# A minibinder against eukaryotic translation initiation factor 5A

The target is eukaryotic translation initiation factor 5A, a small protein that helps the ribosome through hard-to-translate sequences such as proline runs.

Target sequence: MADDAQHEHTFESADAGASTTYPMQCSALRKNGFVVIKNRPCKIVEMSTSKTGKHGHAKVHLVAIDIFTAKKLEELCPSTHNMDVPNVRRQEYQLLDVTDDGFLSLMSDDGSTKDDVKLPDGEVGDKISKLFTEDGKDTNVIVLTAMGEEAAIDAKEAPKTG

The site lies in its C-terminal part, where a strand surface bearing L96, D97, S105 and M107 adjoins a helix bearing F132, E134 and D135 and the loop from G136 to D138. The binder is a 91-residue miniprotein.

Starting binder sequence: GKRIRLIVDKGKEAIVLLDGKVQVRIKAPPPESEEEKEKLFNKLRRKAILVLLKNGLDPKAINALVEELYKKEPGGTTEEEVEVEPLPESQ

Folding the sequences together gives this model.
């Protein structure tokens, strides 16, 4: 039986990398775009191009920030080579609860719930705890997903009163 | 239809029930200020919303229900209850 042949989606092969990243020529990358450096999803903050020597192969110097850890990463790439670009999703949720096990109960605008995001360690988690648990404020949480990693990366007081 | 009930037992706890079954208990020592009372009732509101959403129910009535409960002065146990509707269908 021709498995999934009638679907035309090659979706079963996408999980090998195509669903989480896609290739882009280094020269096509732009500031504020995304790139994979050292297997990390990063946002480009600086780019420069140079030629080396008389035979001048253009090189692109990338300076980027890991979107989850905020660590700075750099890469030097020949302009004609491919780099991987992560598919990054950003979603904002209303926070309804922080469980005793350290997870966030999140609600999207359509009323659906998401329960599998962990309260992060560090500054973001401290901000959530301050806004939501200590101050009792209605709180929105910003969640990023990239390359199989998902984390709350920011929180803010919700603009609406209940 | 389904019914949600909110109970505040002064000095002990606040409880959310759905169709008579306890869903959430919140420790509720006597509030020492209006701010502490408001925090308790906002927590109760958010927990009740979560209970309804997890059960596919529309939480739109919760704000009014909590406001009515907030107005009651506790001489022991206070409560409010309302019938709730399923969440609206998409499209």
């Amino acid at each position: 039986m021709a498995d999934d042949a009638q679907h035309e989606h090659t979706f079963e092969s996408a999980d090998a990398g195509a669903s989480t990243t896609y290739p882009m020529q280094c020269s096509a990358l732009r500031k504020n775009g995304f790139v994979v450096i050292k297997n990390r999803p990063c946002k480009i903050v600086e780019m420069s191009t140079s030629k080396t020597g008389k035979h001048g192969h253009a090189k692109v110097h990338l300076v980027a920030i890991d979107i989850f850890t905020a660590k700075k990463l750099e890469e030097l790439c020949p302009s004609t080579h491919n780099m991987d670009v992560p598919n990054v999703r950003r979603q904002e949720y209303q926070l309804l609860d922080v469980t005793d096990d350290g997870f966030l109960s999140l609600m999207s605008d359509d009323g659906s719930t998401k329960d599998d995001v962990k309260l992060p360690d560090g500054e973001v988690g401290d901000k959530i705890s301050k806004l939501f648990t200590e101050d009792g404020k209605d709180t929105n949480v910003i969640v990023l997903t990239a390359m199989g990693e998902e984390a709350a990366i920011d929180a803010k007081e919700a603009p609406k009163t209940g | 239809g389904k019914r949600i009930r909110l109970i505040v037992d002064k000095g002990k706890e606040a409880i959310v029930l759905l169709d008579g079954k306890v869903q959430v208990r919140i420790k509720a020592p006597p509030p020492e200020s209006e701010e502490e009372k408001e925090k308790l009732f906002n927590k109760l509101r958010r927990k009740a919303i979560l209970v309804l959403l997890k059960n596919g129910l529309d939480p739109k009535a919760i704000n009014a229900l909590v406001e009515e409960l907030y107005k009651k002065e506790p001489g022991g146990t206070t409560e409010e209850e309302v019938e709730v509707e399923p969440l609206p269908e998409s499209q």

All structures and binding effects described here are computational predictions, not measurements. Each trial modifies the best design so far, called the incumbent, and is compared with it.

## The binder's first helix and a loop

Trial 1 makes the change L53W in the binder's first helix, and the variant underperforms in silico. Neither the starting design nor the variant has a reliable placement on the target, so contacts cannot explain the result. The starting design remains the incumbent.

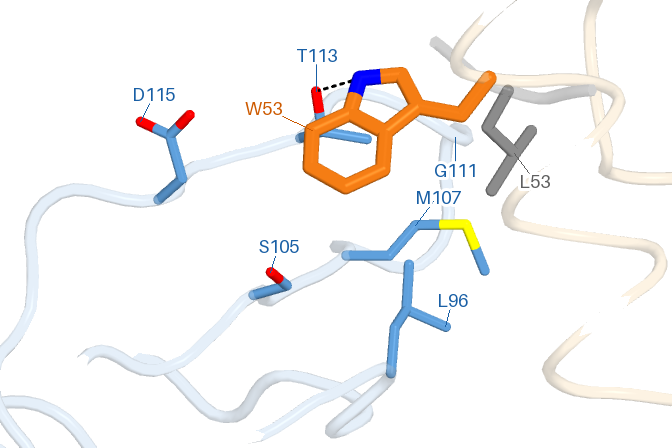
L53W near target M107, G111 and T113, with the old side chain gray, the new one orange and target residues blue, as in all close-ups. In every panel, a dashed line is a polar contact in that particular model; the text follows the consensus of the predictions, so the two can differ.

In trial 2, K47I is disfavored by the calculation. It replaces a flexible, positively charged side chain on the same helix with a branched hydrocarbon. Charge could matter beside an acidic site, but with both complexes uncertain, that is conjecture.

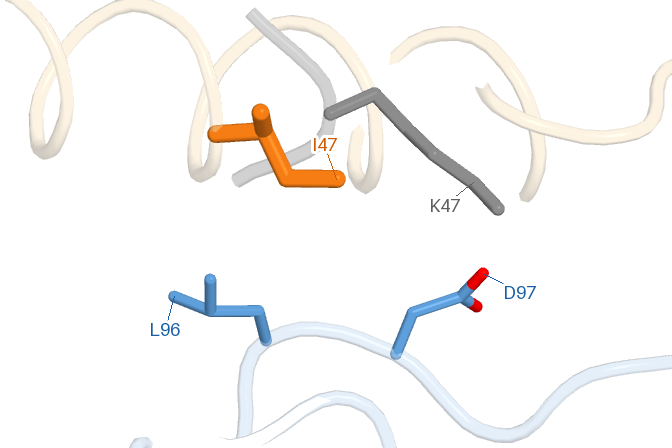
K47I with target L96 and D97.

Trial 3 tests D19E in a binder loop, and predicted affinity increases. The design now takes up a credible position on the target, although E19 makes no lasting contact with it. The contacts do not reveal why one extra methylene helps. This variant becomes the incumbent.

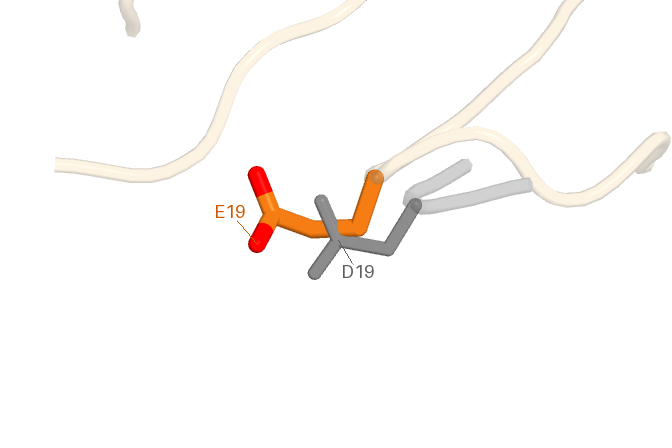
D19E, with no target residue close enough to be drawn.

L52V, in trial 4, brings a predicted loss. Binder L52 belongs to the first helix but does not consistently touch the target, and with valine the complex becomes uncertain again. Any effect is presumably indirect, and the contacts offer no explanation.

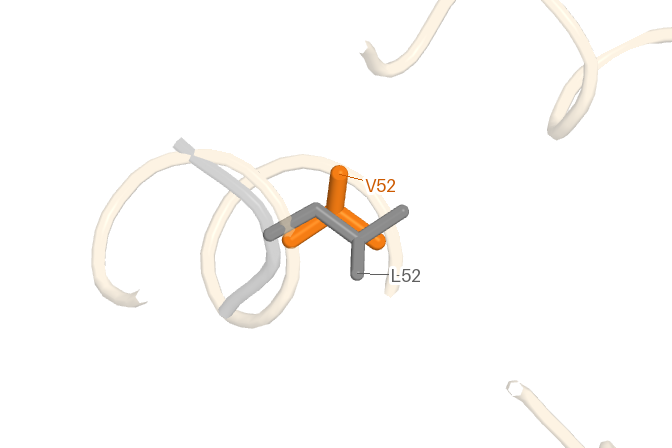
L52V, with no target residue within drawing range.

## Along the helix's contact face

With K39Y in trial 5, predicted affinity decreases sharply. In the incumbent, binder K39 hydrogen-bonds to the backbone of target E134 and rests against D135 and G136. The tyrosine variant has no dependable pose. A slender, positive side chain probably suits this acidic helix end better than a rigid aromatic ring.

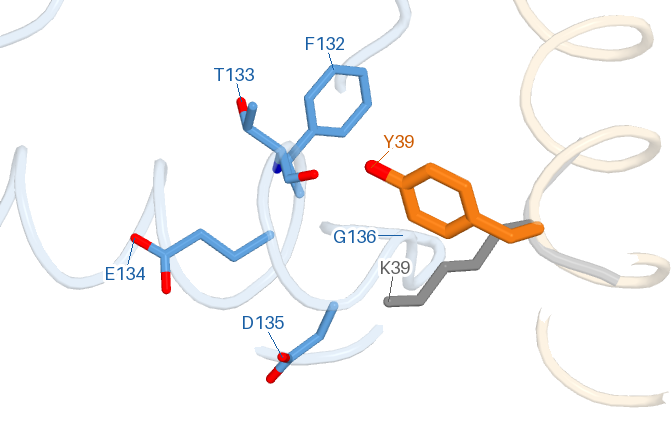
K39Y laid onto the earlier design's pose, beside target E134, D135 and G136.

Trial 6 combines R46K+L53F and underperforms badly in silico. Binder R46 lies against target L96 and F132 while forming a salt bridge with D138, and binder L53 sits against M107, G111 and T113. The variant cannot be placed with confidence. Lysine's shorter reach or phenylalanine's bulk could be responsible, but the trial does not separate them.

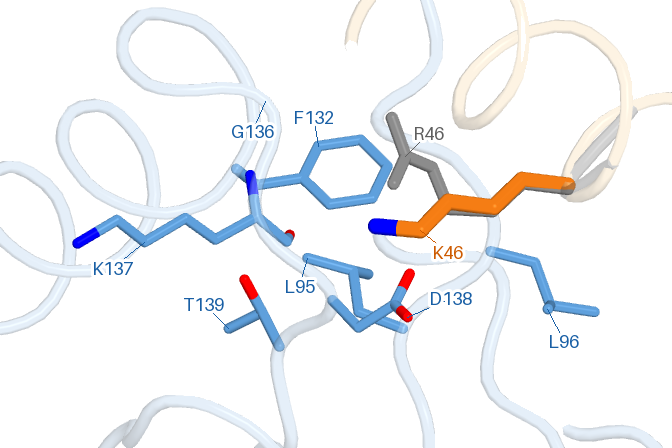
R46K laid onto the earlier design's pose, among target L96, F132 and D138.

Trial 7 combines L53A+E89S and yields a large predicted gain. Where leucine presses on target M107, G111 and T113, alanine only grazes them. Binder position 89, in a loop, has no persistent target contact as either residue, but nearby L87 now settles against target G111.

A smaller side chain at 53 may let the binder seat more comfortably, and removing a glutamate may ease repulsion from an acidic site. This trial alone credits neither change. Both join D19E in the new incumbent.

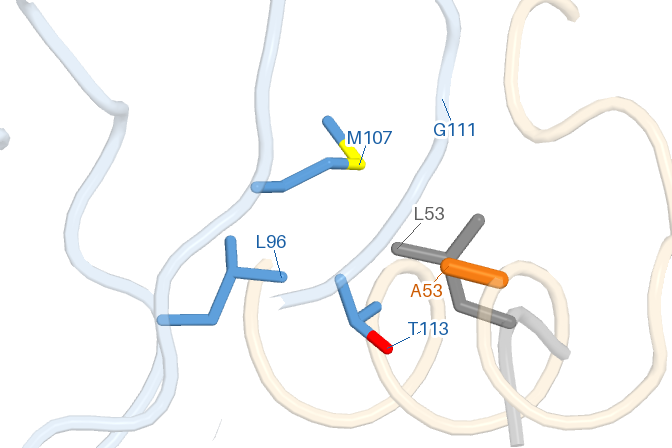
L53A facing target M107, G111 and T113.

Trial 8 returns to L52V, and this time the calculation shows no clear preference. Neither leucine nor valine engages the target steadily, and the incumbent stays. The contrast with trial 4 suggests that the cost of a change depends on its background, with a better-seated binder perhaps more tolerant.

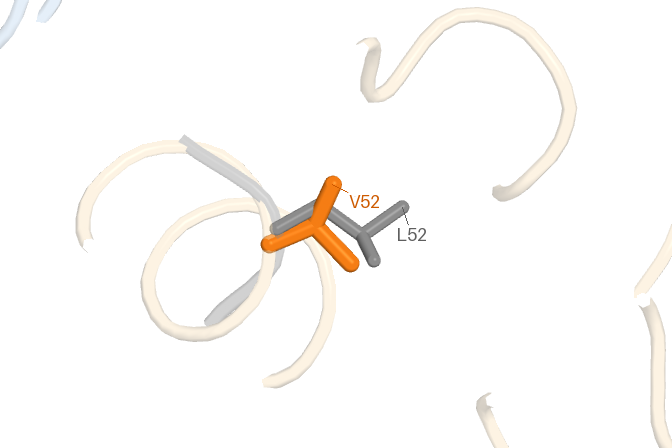
L52V in the newer background, with no target residue near enough to show.

## Facing the target's helix and adjoining loop

In trial 9, K39W+R45M is strongly disfavored by the calculation. Binder K39 gives up its backbone hydrogen bond to target E134 and its contact with D135, and tryptophan bonds to the backbone of T133 instead. Methionine at binder position 45 cannot maintain arginine's salt bridge to target D138 and has no stable partner. Both changes remove positive charge beside acidic residues, a plausible cause, though their shares are unknown.

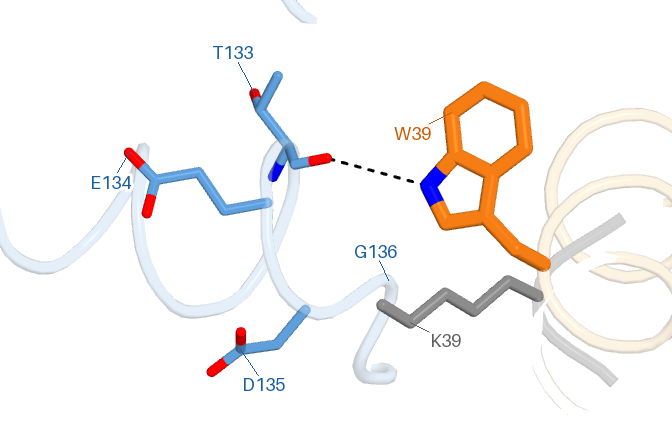
K39W beside target T133, E134, D135 and G136.

Trial 10 introduces R46F, which outperforms the incumbent in silico. Phenylalanine keeps arginine's contacts with target L96 and F132 and trades the D138 salt bridge for packing against K137 and D138. Binder N42 also gains a hydrogen bond to the backbone of target G136.

The leucine and phenylalanine of the target offer a nonpolar surface, which a flat hydrocarbon ring probably covers better than a charged side chain does. With binder R45 still available to pair with D138, the lost salt bridge may be affordable. R46F is carried forward.

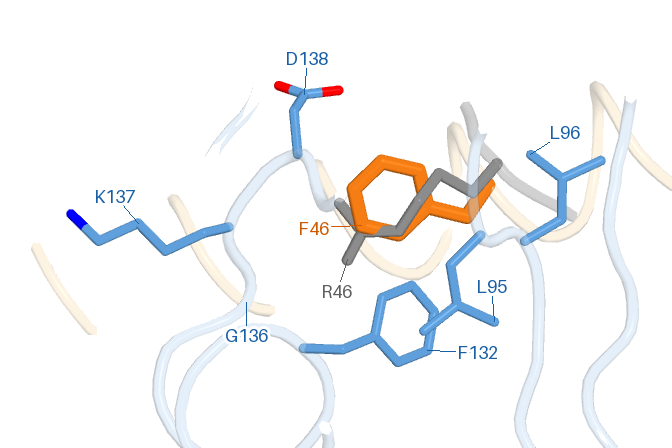
R46F among target L96, F132, K137 and D138.

## The helix over the strands and loop

L50I, the change in trial 11, produces a large predicted loss. Binder L50 nestles against target L96 and S105, whereas the isoleucine variant has no trustworthy placement. The two residues are isomers, so shape is the likely issue: isoleucine branches next to the backbone, which alters its packing and is somewhat less comfortable in a helix.

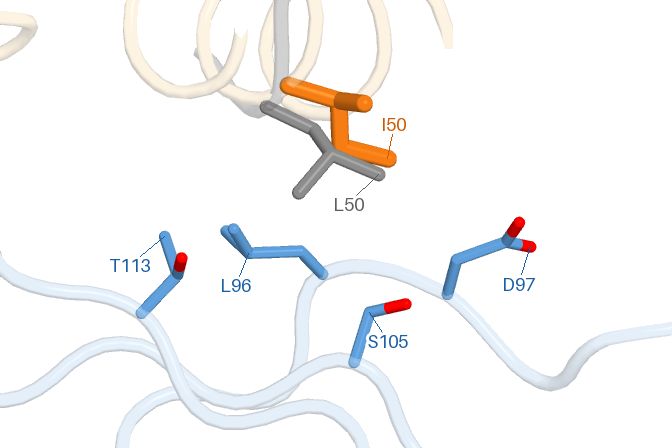
L50I over target L96, D97 and S105.

Trial 12 makes the change R45E, and predicted affinity falls steeply. The incumbent's R45 forms a salt bridge with target D138, and with glutamate the model no longer settles on a pose. Reversing the charge presumably turns an attraction into a repulsion. Unlike trial 9, this trial isolates position 45.

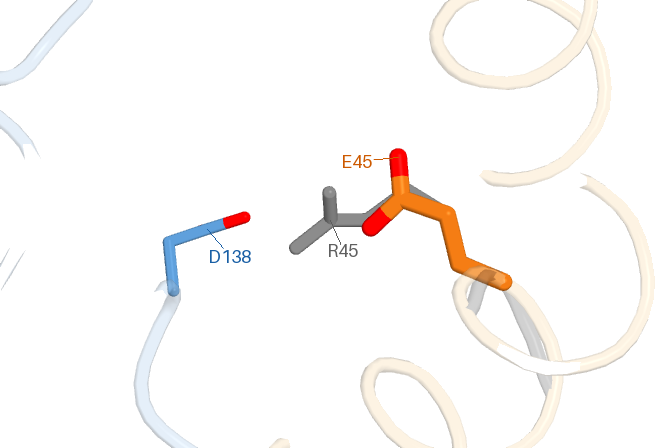
R45E laid onto the earlier design's pose, opposite target D138.

## The periphery and the charged pairs

After S90K in trial 13, predicted affinity is essentially unchanged. Binder position 90 lies in the terminal loop, and neither serine nor lysine holds a contact with the target. Added positive charge seems to achieve little without a partner in reach, and the change is not retained.

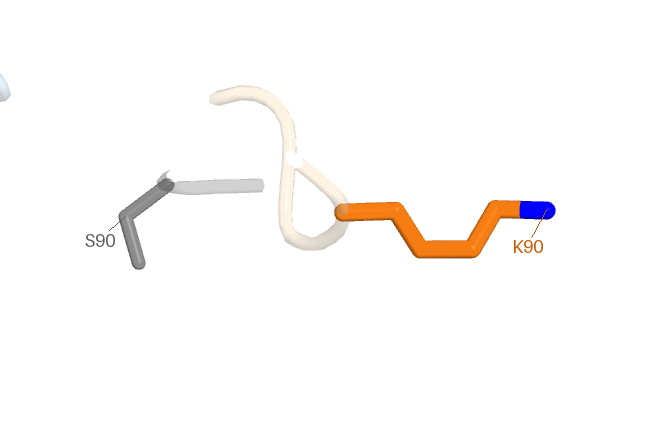
S90K with the old binder laid onto the new pose, and no target residue close enough to appear.

The pair R45K+K54T underperforms in silico in trial 14. Lysine at binder position 45 preserves the salt bridge to target D138. At position 54, the bridge to target D115 disappears, and threonine merely brushes T113. That lost pairing is the more obvious suspect, but lysine may also be a poorer partner for D138 than arginine.

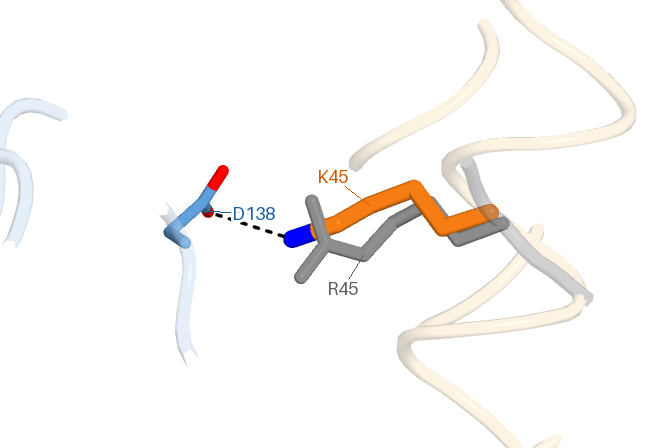
R45K opposite target D138.

## Side-chain fit along the helix

Trial 15 applies A53L, and the calculation disfavors it heavily. Leucine packs against target M107 and T113, which alanine hardly reaches, and the interface shifts elsewhere. Binder K39 picks up target G136 and binder L50 moves from S105 to D97, while F46 loses K137 and K54 loses its salt bridge to D115.

This reversal isolates one of the changes from trial 7 and supports a small residue at 53. Extra bulk here appears to displace the helix, so that closer local packing costs better contacts along its length. The results with tryptophan and phenylalanine are compatible with that reading.

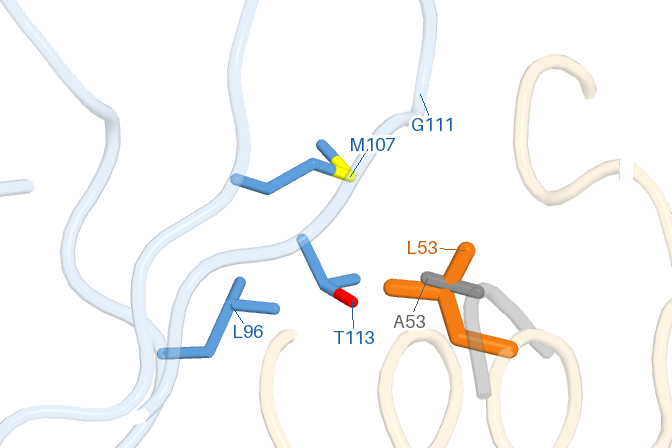
A53L against target M107, G111 and T113.

In trial 16, F46Y gives a large predicted loss. Tyrosine still packs on target L96, F132 and D138, though no longer on K137. It adds hydrogen bonds to the backbone of K137 and D138 and to the D138 side chain.

The new bonds do not account for the outcome. The hydroxyl may pay more for leaving water than it recovers, or it may push the rigid ring out of its best position.

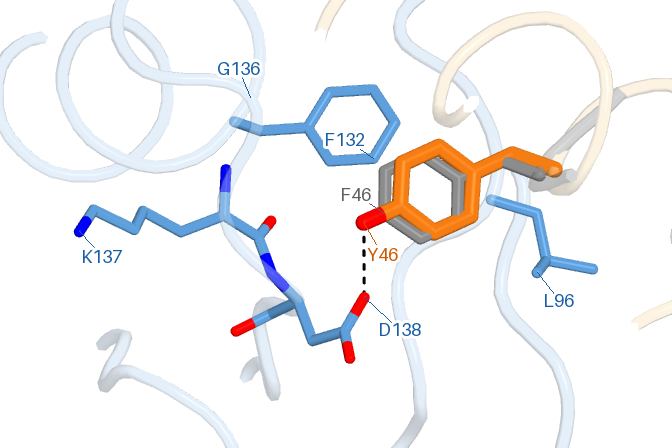
F46Y among target L96, F132, K137 and D138.

Predicted affinity decreases with L50K in trial 17. Lysine retains leucine's contacts with target L96 and S105, and adds packing and a salt bridge with D97 as well as a hydrogen bond to S105. Partly burying a charge may outweigh these additions. Together with the isoleucine result, this suggests that the position needs both leucine's nonpolar character and its shape.

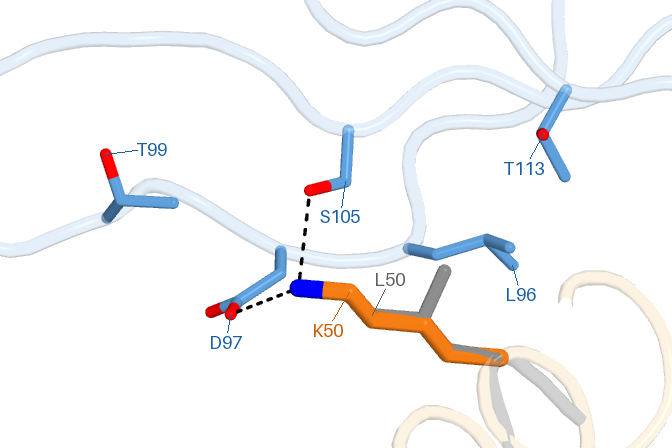
L50K with target L96, D97 and S105.

Trial 18 tests K54L, which falls far behind the incumbent in silico. Leucine cannot reproduce the salt bridge between binder K54 and target D115, and the variant has no well-defined pose. This single change strengthens the inference from trial 14 that a positive charge here helps to hold the helix in place.

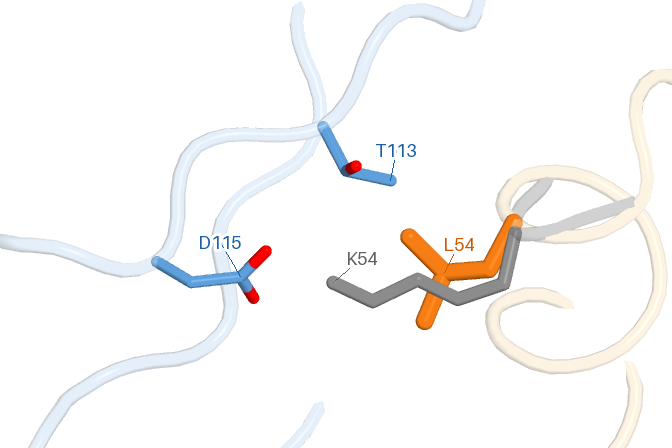
K54L laid onto the earlier design's pose, near target T113 and D115.

## The interface as a whole

The best design overall is that of trial 10, carrying D19E+R46F+L53A+E89S. It far outperforms the starting design in silico and has a confidently predicted interface.

Final binder sequence: GKRIRLIVDKGKEAIVLLEGKVQVRIKAPPPESEEEKEKLFNKLRFKAILVLAKNGLDPKAINALVEELYKKEPGGTTEEEVEVEPLPSSQ

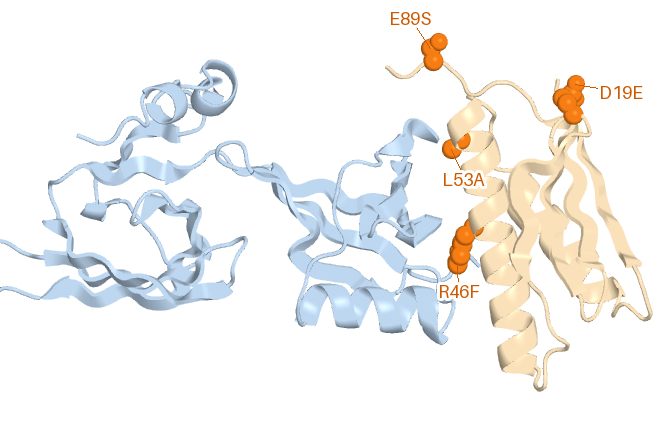
The final complex, with the target pale blue, the binder pale orange and side chains that differ from the start shown as orange spheres.

Against this target, the predictions favor a helix with a nonpolar center flanked by positive charges. Binder F46 covers target L96 and F132, I49 meets L96 and M107, and L50 meets L96 and S105. Phenylalanine is the preferred residue among those tried at 46 and leucine at 50, while 53 does best as a small alanine.

Around that center, binder R45 pairs with target D138, K54 with D115 and K47 with D97. Binder K39 and N42 hydrogen-bond to the target backbone at E134 and G136, and the loop residues P59 and L87 rest on M107 and G111. The roles of N42, I49, P59 and L87 come from the modelled structure alone, since none is varied.

The predictions disfavor aromatic residues at 39, bulk at 53, isoleucine at 50, and removing or reversing the flanking positive charges. They also disfavor tyrosine at 46 and lysine at 50, even though both add polar contacts with the target.